# An antibody interface with a RelE/ParE family toxin

The target is a bacterial type II toxin-antitoxin system RelE/ParE family toxin.

Target sequence: MDFEIEKKELIELYTTGKSKRLPPGIAYKFVDRIERIKASKTIDDLRNPPSMNFEKMQGHDNTFSIRLNQQYRLIFIVEFADKEMKTGKVYVKEIWDHGKKY

Starting antibody Fv, numbered sequentially along each chain: VH: QVQLQESGPGLVAPSQSLSITCTVSGFSLTDYSLNWVRQPPGKGLEWLGMIFFSGKKFYNSALKSRLSISKDNSKSQVFLKMNSLHTDDTARYYCARQDDVFLDYWGQGTTLTVSS VL: DIVLTQSPASLSASVGETVTITCRASGNLGNELAWYQQKQGKSPQLLVYSASNLADGVPSRFSGSGSGTQYSLKINSLQPEDFGSYYCQHMGFFQVTFGGGTKLEIK

Folding the sequences together gives this model.
Amino acid sequence: MDFEIEKKELIELYTTGKSKRLPPGIAYKFVDRIERIKASKTIDDLRNPPSMNFEKMQGHDNTFSIRLNQQYRLIFIVEFADKEMKTGKVYVKEIWDHGKKY
Amino acid sequence: QVQLQESGPGLVAPSQSLSITCTVSGFSLTDYSLNWVRQPPGKGLEWLGMIFFSGKKFYNSALKSRLSISKDNSKSQVFLKMNSLHTDDTARYYCARQDDVFLDYWGQGTTLTVSS
Amino acid sequence: DIVLTQSPASLSASVGETVTITCRASGNLGNELAWYQQKQGKSPQLLVYSASNLADGVPSRFSGSGSGTQYSLKINSLQPEDFGSYYCQHMGFFQVTFGGGTKLEIK
Repeated sequence: MDFEIEKKELIELYTTGKSKRLPPGIAYKFVDRIERIKASKTIDDLRNPPSMNFEKMQGHDNTFSIRLNQQYRLIFIVEFADKEMKTGKVYVKEIWDHGKKY
Repeated sequence: QVQLQESGPGLVAPSQSLSITCTVSGFSLTDYSLNWVRQPPGKGLEWLGMIFFSGKKFYNSALKSRLSISKDNSKSQVFLKMNSLHTDDTARYYCARQDDVFLDYWGQGTTLTVSS
Repeated sequence: DIVLTQSPASLSASVGETVTITCRASGNLGNELAWYQQKQGKSPQLLVYSASNLADGVPSRFSGSGSGTQYSLKINSLQPEDFGSYYCQHMGFFQVTFGGGTKLEIK
């Protein structure tokens, strides 16, 4: 699926693997998750592997999360292109730790 | 059912190049990243590099000028090349499947001896 | 880059004893630490992931703990098959690091 990373700090994390505020291991996880989004054909492909814990966020339109580790989640929005809400463009919003946004 | 098998030349002269093949079965290289790790005789484990399921590559920064990793998804094979071999490159070479941030399945390894 | 320092480098113990091996990191790992067992002449095998989770098929006498820069592997009631080498590992974005290893020998 096509994707876009909105935050400058997350673009830097994707391209360099470095972050002022996040542990080094999160860089690998973030890049891995972005590469899986890029390789996916439909949103349902993100259910594998189950360890990613792909979830729709309740109370938010077309907003989803996948687990980076036990503490951090990647938050993204999908602009769906089809009626069945299976394909579209992914907008990577933030990395979230229980109310703290990165 | 998941298996990894390394194969290589065994003995190589200094300054030559190494080529090792990892053949996998029981999973797809489009789903899992692979890592190369070596172990000199009687010593610890040293990571050499990885190839992502997507084909993106990363190398040990100390060795990256001499390393090249590639793969053929349709043949279930990953390739390690190392140039300008030294006797210090004598080691057992492993390929290992990555799941998340850990290496869950390892090949049996293949021994490389670099001898003048 | 992250440096992992294991201690002790070697350890002798008897069957039935409890041992603890430590791994100290040069920076915060966010609990992204794994432990591997390597028996003599064999390939490494995953024991623990994410600091404290046992890999499938690993006996409950193994346990991992720690956070931040300090991690431990504990083996309760050693069995003959537990002797070998143990390595900690962290995976950063561009670099994977192993500890120097701990050789566990029968007394």

Every structure and effect described here is a computed prediction, with no laboratory measurement behind it.

## Around target K29 and Y28

The first mutant combines heavy-chain D100F with light-chain M91I. The aspartate forms salt bridges with target K29 and R33, and the methionine rests against target Y28. The result is a predicted loss, with no reliable placement of the antibody. Removing the partner of two positive charges is a plausible cause.

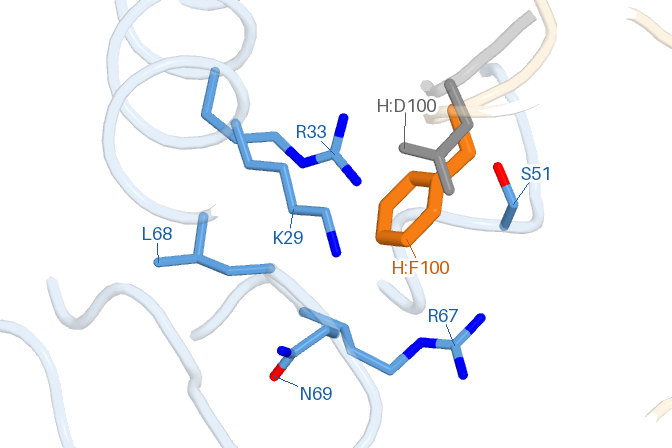
Heavy-chain D100F near target K29 and R33, with the old side chain gray, the new one orange and target residues blue. The close-ups each come from a single predicted structure, whose polar contacts are dashed; the text counts only contacts that most of the models share.

Heavy-chain F53Y and light-chain F93L replace two phenylalanines, the first touching target E35 and R36, the second target T16, G17, A27, Y28 and V31. Predicted affinity is lower. The modelled complex is too uncertain to explain why.

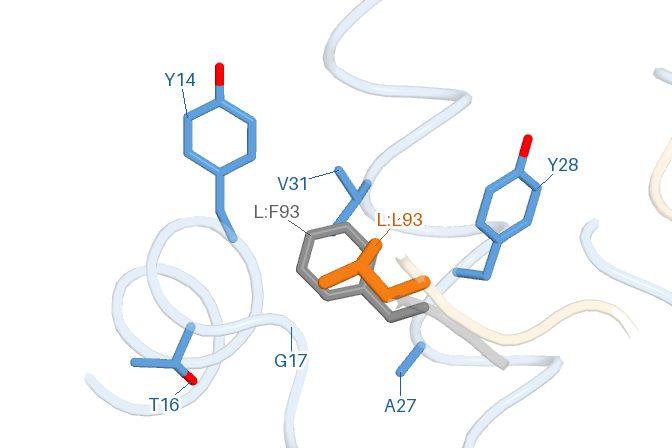
Light-chain F93L beside target G17, A27, Y28 and V31.

Heavy-chain F52Y alters a ring lying against target Y28, V31, D32 and E35, while heavy-chain D100T removes the charge facing target K29 and R33. The pair is expected to hurt, and no dependable arrangement emerges. The missing charge, the added hydroxyl on the ring, or both may be responsible.

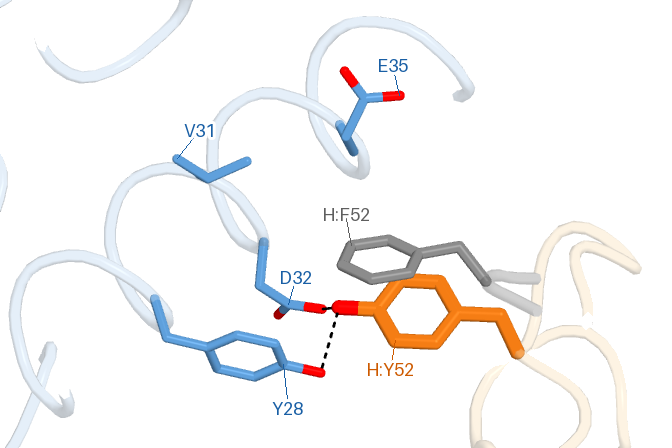
Heavy-chain F52Y beside target Y28, V31, D32 and E35.

## CDR-H2 and target E35

Heavy-chain S54G removes a side chain that hydrogen-bonds to target E35. The predicted effect is negative, so the starting design remains the current lead. The new contacts are uncertain, but the serine hydroxyl probably helps locate the loop.

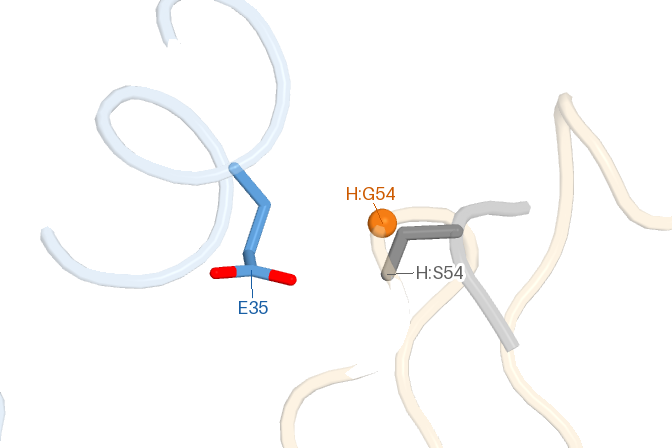
Heavy-chain S54G next to target E35.

Heavy-chain F52M exchanges the ring against target Y28, V31, D32 and E35 for a flexible thioether. This brings a predicted gain, and the mutant becomes the current lead. The methionine contacts target D32 and E35, light-chain F94 reaches target G17, and heavy-chain Q98 loses its packing against target Y28. Methionine may adapt to this helix more easily than a rigid ring.

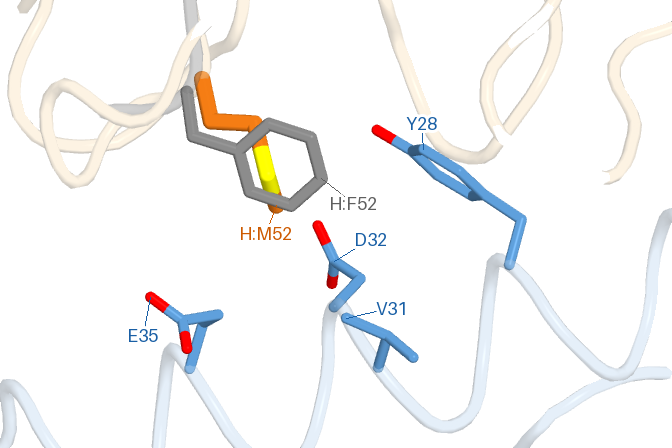
Heavy-chain F52M among target Y28, V31, D32 and E35.

## The light-chain loops and heavy-chain position 53

Light-chain M91I, now alone, changes a side chain touching target Y28. Predicted affinity is essentially unchanged, and the mutation is not kept. Isoleucine makes the same contact, which suggests that heavy-chain D100F drove the first mutant's loss, although the background differs.

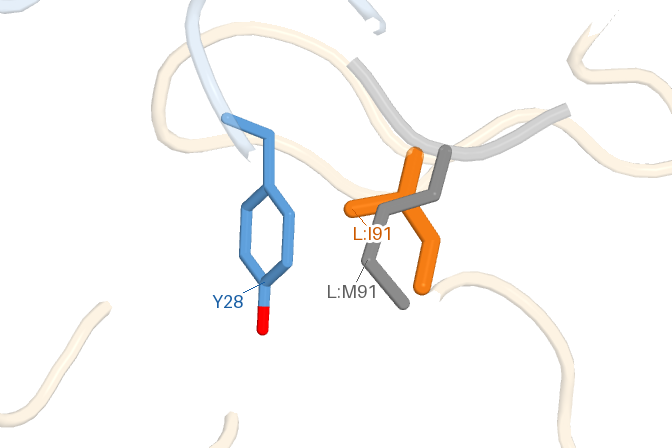
Light-chain M91I beside target Y28.

Light-chain G30K and F94Y come together. The glycine only grazes target P23 and N69, whereas the phenylalanine lies against target G17, Y28 and V31. The outcome is a predicted loss. The lysine meets target P23, and the tyrosine contacts target T16 and G17, hydrogen-bonding to the latter's backbone. These additions may not repay the ring's departure from target Y28 and V31.

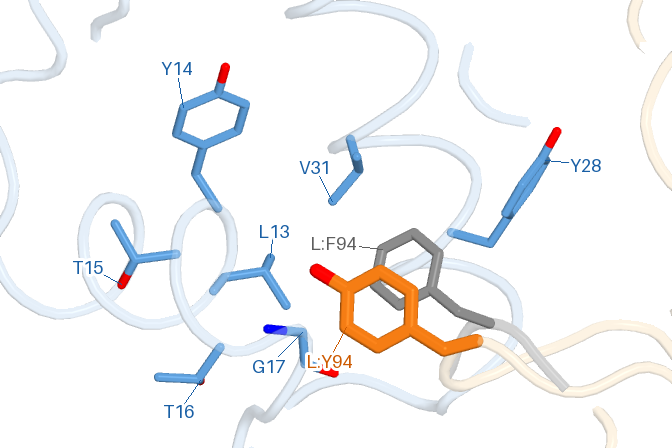
Light-chain F94Y near target T16, G17, Y28 and V31.

Heavy-chain F53I replaces the ring against target E35 and R36, and light-chain G92R replaces a glycine that brushes target P24 and G25. Predicted affinity is far lower, and the antibody finds no settled position. A bulky arginine might crowd the interface, but neither mutation is isolated.

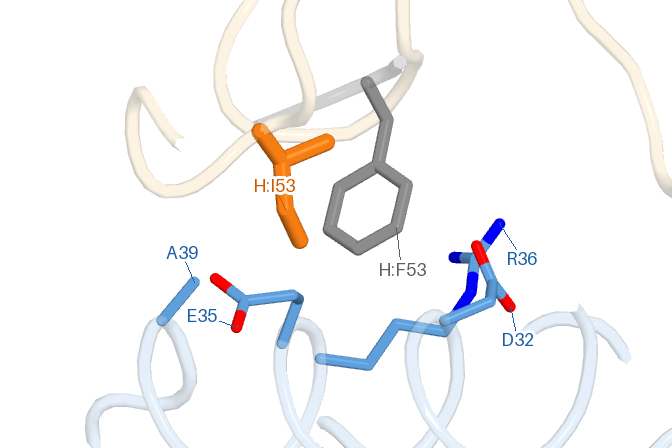
Heavy-chain F53I near target E35, R36 and A39.

Heavy-chain F53V changes the same ring, alongside light-chain F93N, where the phenylalanine currently touches target G17, K18, P24 and A27. The predicted gain is large, and both mutations join the current lead. The valine contacts target R36, while the asparagine only skims target P24. The antibody shifts, bringing heavy-chain D31, Y32 and M52 against target N48, P49 and Y28, respectively. Shedding bulk may allow a better overall fit, though the credit cannot be divided.

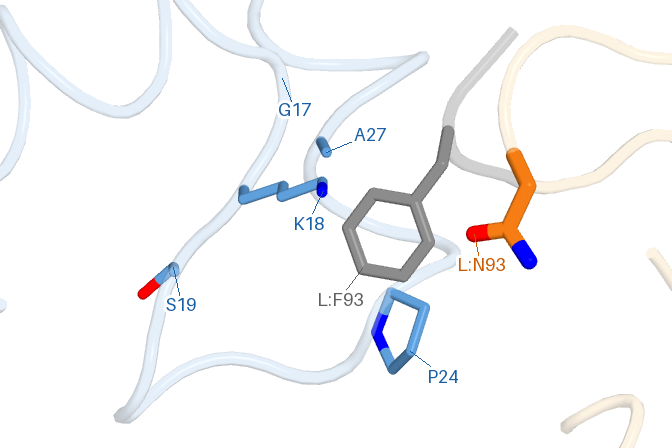
Light-chain F93N near target G17, K18, P24 and A27.

## Light-chain F94 and the heavy-chain serines

Heavy-chain S33T is paired with light-chain F94A. The serine has marginal contact with target D32 and R36, and the phenylalanine covers target G17, A27, Y28 and V31. The predicted effect is strongly negative. The threonine just reaches target Y28 and D32, and the alanine holds no consistent contact. Lost hydrophobic packing is a likely contributor.

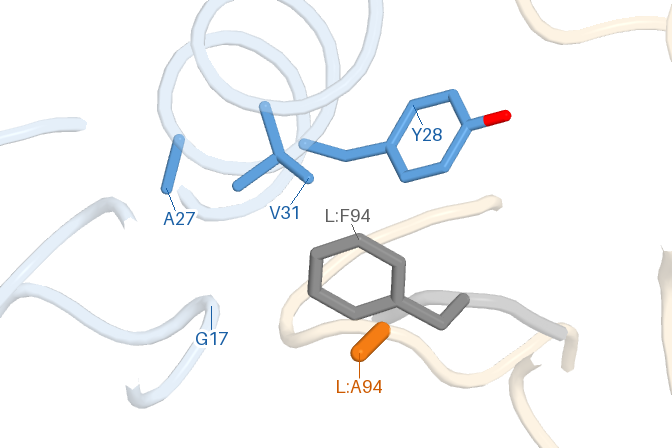
Light-chain F94A beside target G17, A27, Y28 and V31.

Light-chain F94A next removes that ring together with heavy-chain S54G, at the serine bonded to target E35. This mutant is expected to hurt. The antibody repositions, with the alanine contacting target G17 and the glycine backbone hydrogen-bonding to target E35 and K38. Heavy-chain contacts with target N48, P49 and S51 disappear, which may outweigh the new bonds.

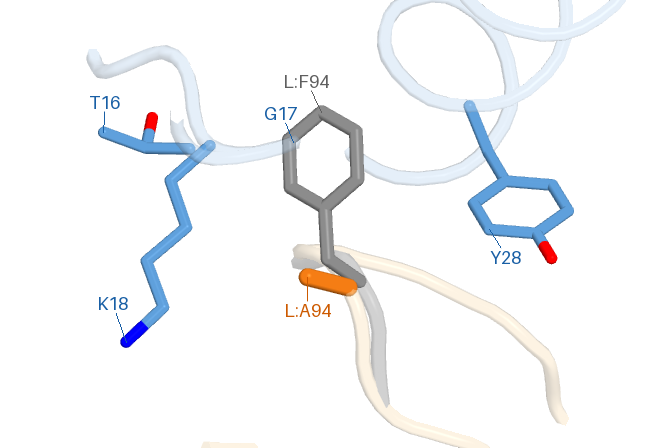
Light-chain F94A near target G17 and Y28, with the old binder laid onto the new pose.

Heavy-chain S33T and S54G change both serines, one close to target D32 and R36, the other bonded to target E35. Predicted affinity is lower. The threonine scarcely meets target Y28, and the glycine backbone again binds target E35 and K38. Contacts with target N48, P49 and S51 vanish as before, hinting at the shared glycine as the cause.

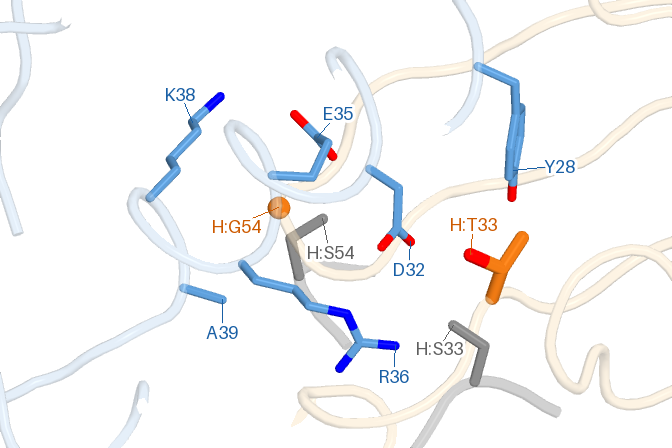
Heavy-chain S54G and S33T with target Y28, D32, E35 and K38.

## Along the target helix from Y28 to E35

Heavy-chain V101D and light-chain M91S make two hydrophobic positions polar. Both original residues touch target Y28, and the valine also touches target K29. A predicted loss follows. The aspartate forms a salt bridge with target K29, but heavy-chain M50 and M52 lose contact with target Y28. An extra charge pair apparently cannot replace the nonpolar surroundings of that ring.

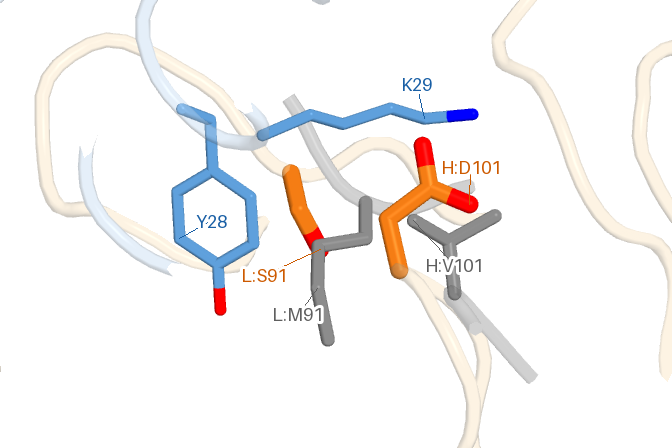
Heavy-chain V101D and light-chain M91S beside target Y28 and K29.

Heavy-chain S54G, alone in the current lead, removes the hydroxyl facing target E35. The predicted effect is negative. Backbone hydrogen bonds form to target E35 and K38, while heavy-chain D31, Y32 and D99 release target N48, P49 and S51. Glycine alone thus reproduces the exchange seen in both double mutants, suggesting that serine holds CDR-H2 in a position compatible with those loop contacts.

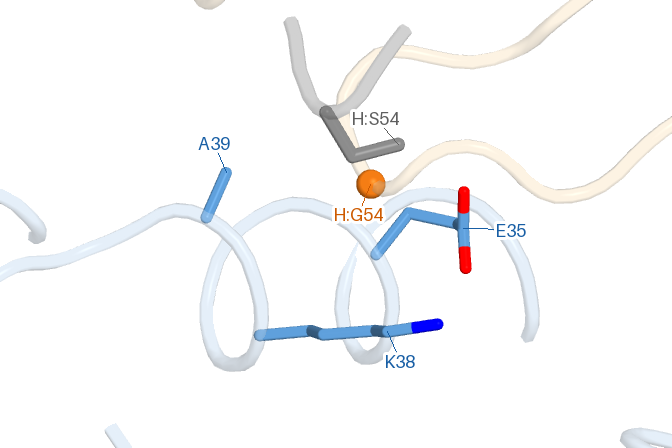
Heavy-chain S54G near target E35, K38 and A39.

Heavy-chain M52F restores the original ring where methionine now touches target Y28, V31, D32 and E35. It is expected to hurt greatly. The phenylalanine reaches only target Y28 and E35, heavy-chain K56 loses target V31, and light-chain F94 loses target A27. This supports the inference that a flexible side chain fits better here.

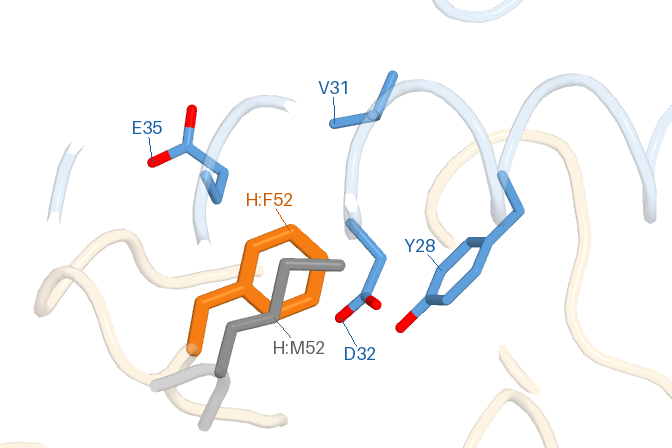
Heavy-chain M52F among target Y28, V31, D32 and E35.

Heavy-chain S33R enlarges the serine near target D32 and R36, while light-chain F94H changes the ring over target G17, A27, Y28 and V31. The predicted loss is large, and the model offers no trustworthy complex. Crowding by arginine or the greater polarity of histidine could each contribute.

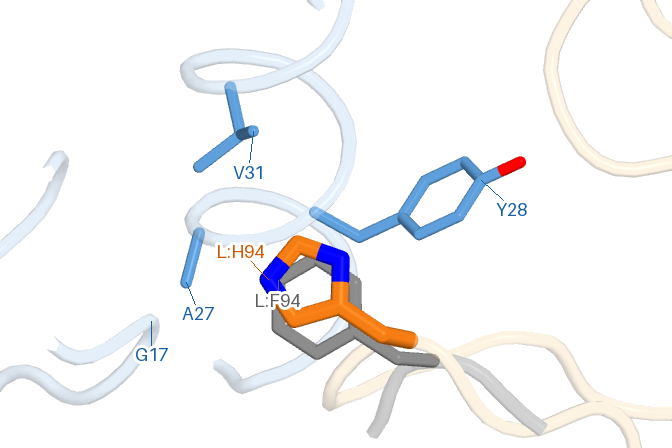
Light-chain F94H beside target G17, A27, Y28 and V31.

## The whole interface

The best design carries heavy-chain F52M and F53V with light-chain F93N. Its interface is modelled with confidence, and its predicted affinity is far higher than that of the starting design.

Final sequence: VH: QVQLQESGPGLVAPSQSLSITCTVSGFSLTDYSLNWVRQPPGKGLEWLGMIMVSGKKFYNSALKSRLSISKDNSKSQVFLKMNSLHTDDTARYYCARQDDVFLDYWGQGTTLTVSS VL: DIVLTQSPASLSASVGETVTITCRASGNLGNELAWYQQKQGKSPQLLVYSASNLADGVPSRFSGSGSGTQYSLKINSLQPEDFGSYYCQHMGNFQVTFGGGTKLEIK

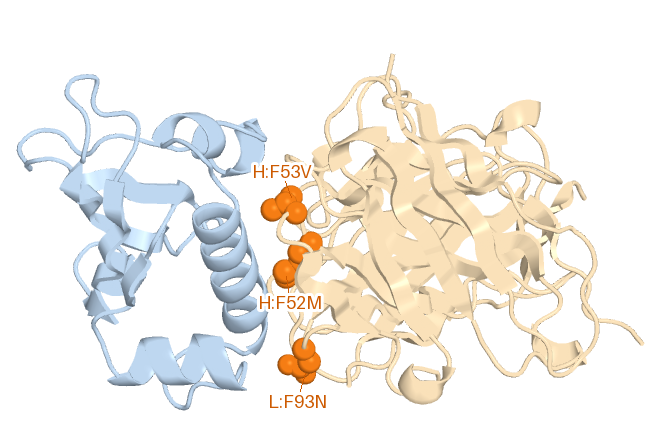
The final complex, with the target pale blue, the binder pale orange and side chains that differ from the start as orange spheres.

The predictions favor a hydrophobic surround for target Y28, built from heavy-chain M50, M52 and V101 and light-chain M91 and F94, with a hydrogen bond from heavy-chain Q98. Isoleucine appears tolerable at light-chain 91. Acidic partners meet the nearby positive charges: heavy-chain D100 pairs with target K29 and R33, and light-chain E32 with target K29.

The clearest preferences are flexible methionine at heavy-chain 52 and serine at heavy-chain 54, bonded to target E35. Valine at heavy-chain 53 and asparagine at light-chain 93 are favored as a pair, in an arrangement that also engages target N48, P49 and S51.

The predictions argue against an aromatic ring at heavy-chain 52 and glycine at heavy-chain 54. On the weaker evidence of double mutants, they also discourage neutralizing heavy-chain D100, replacing light-chain F94, placing arginine at heavy-chain 33 or light-chain 92, and trading the nonpolar contacts around target Y28 for polar ones.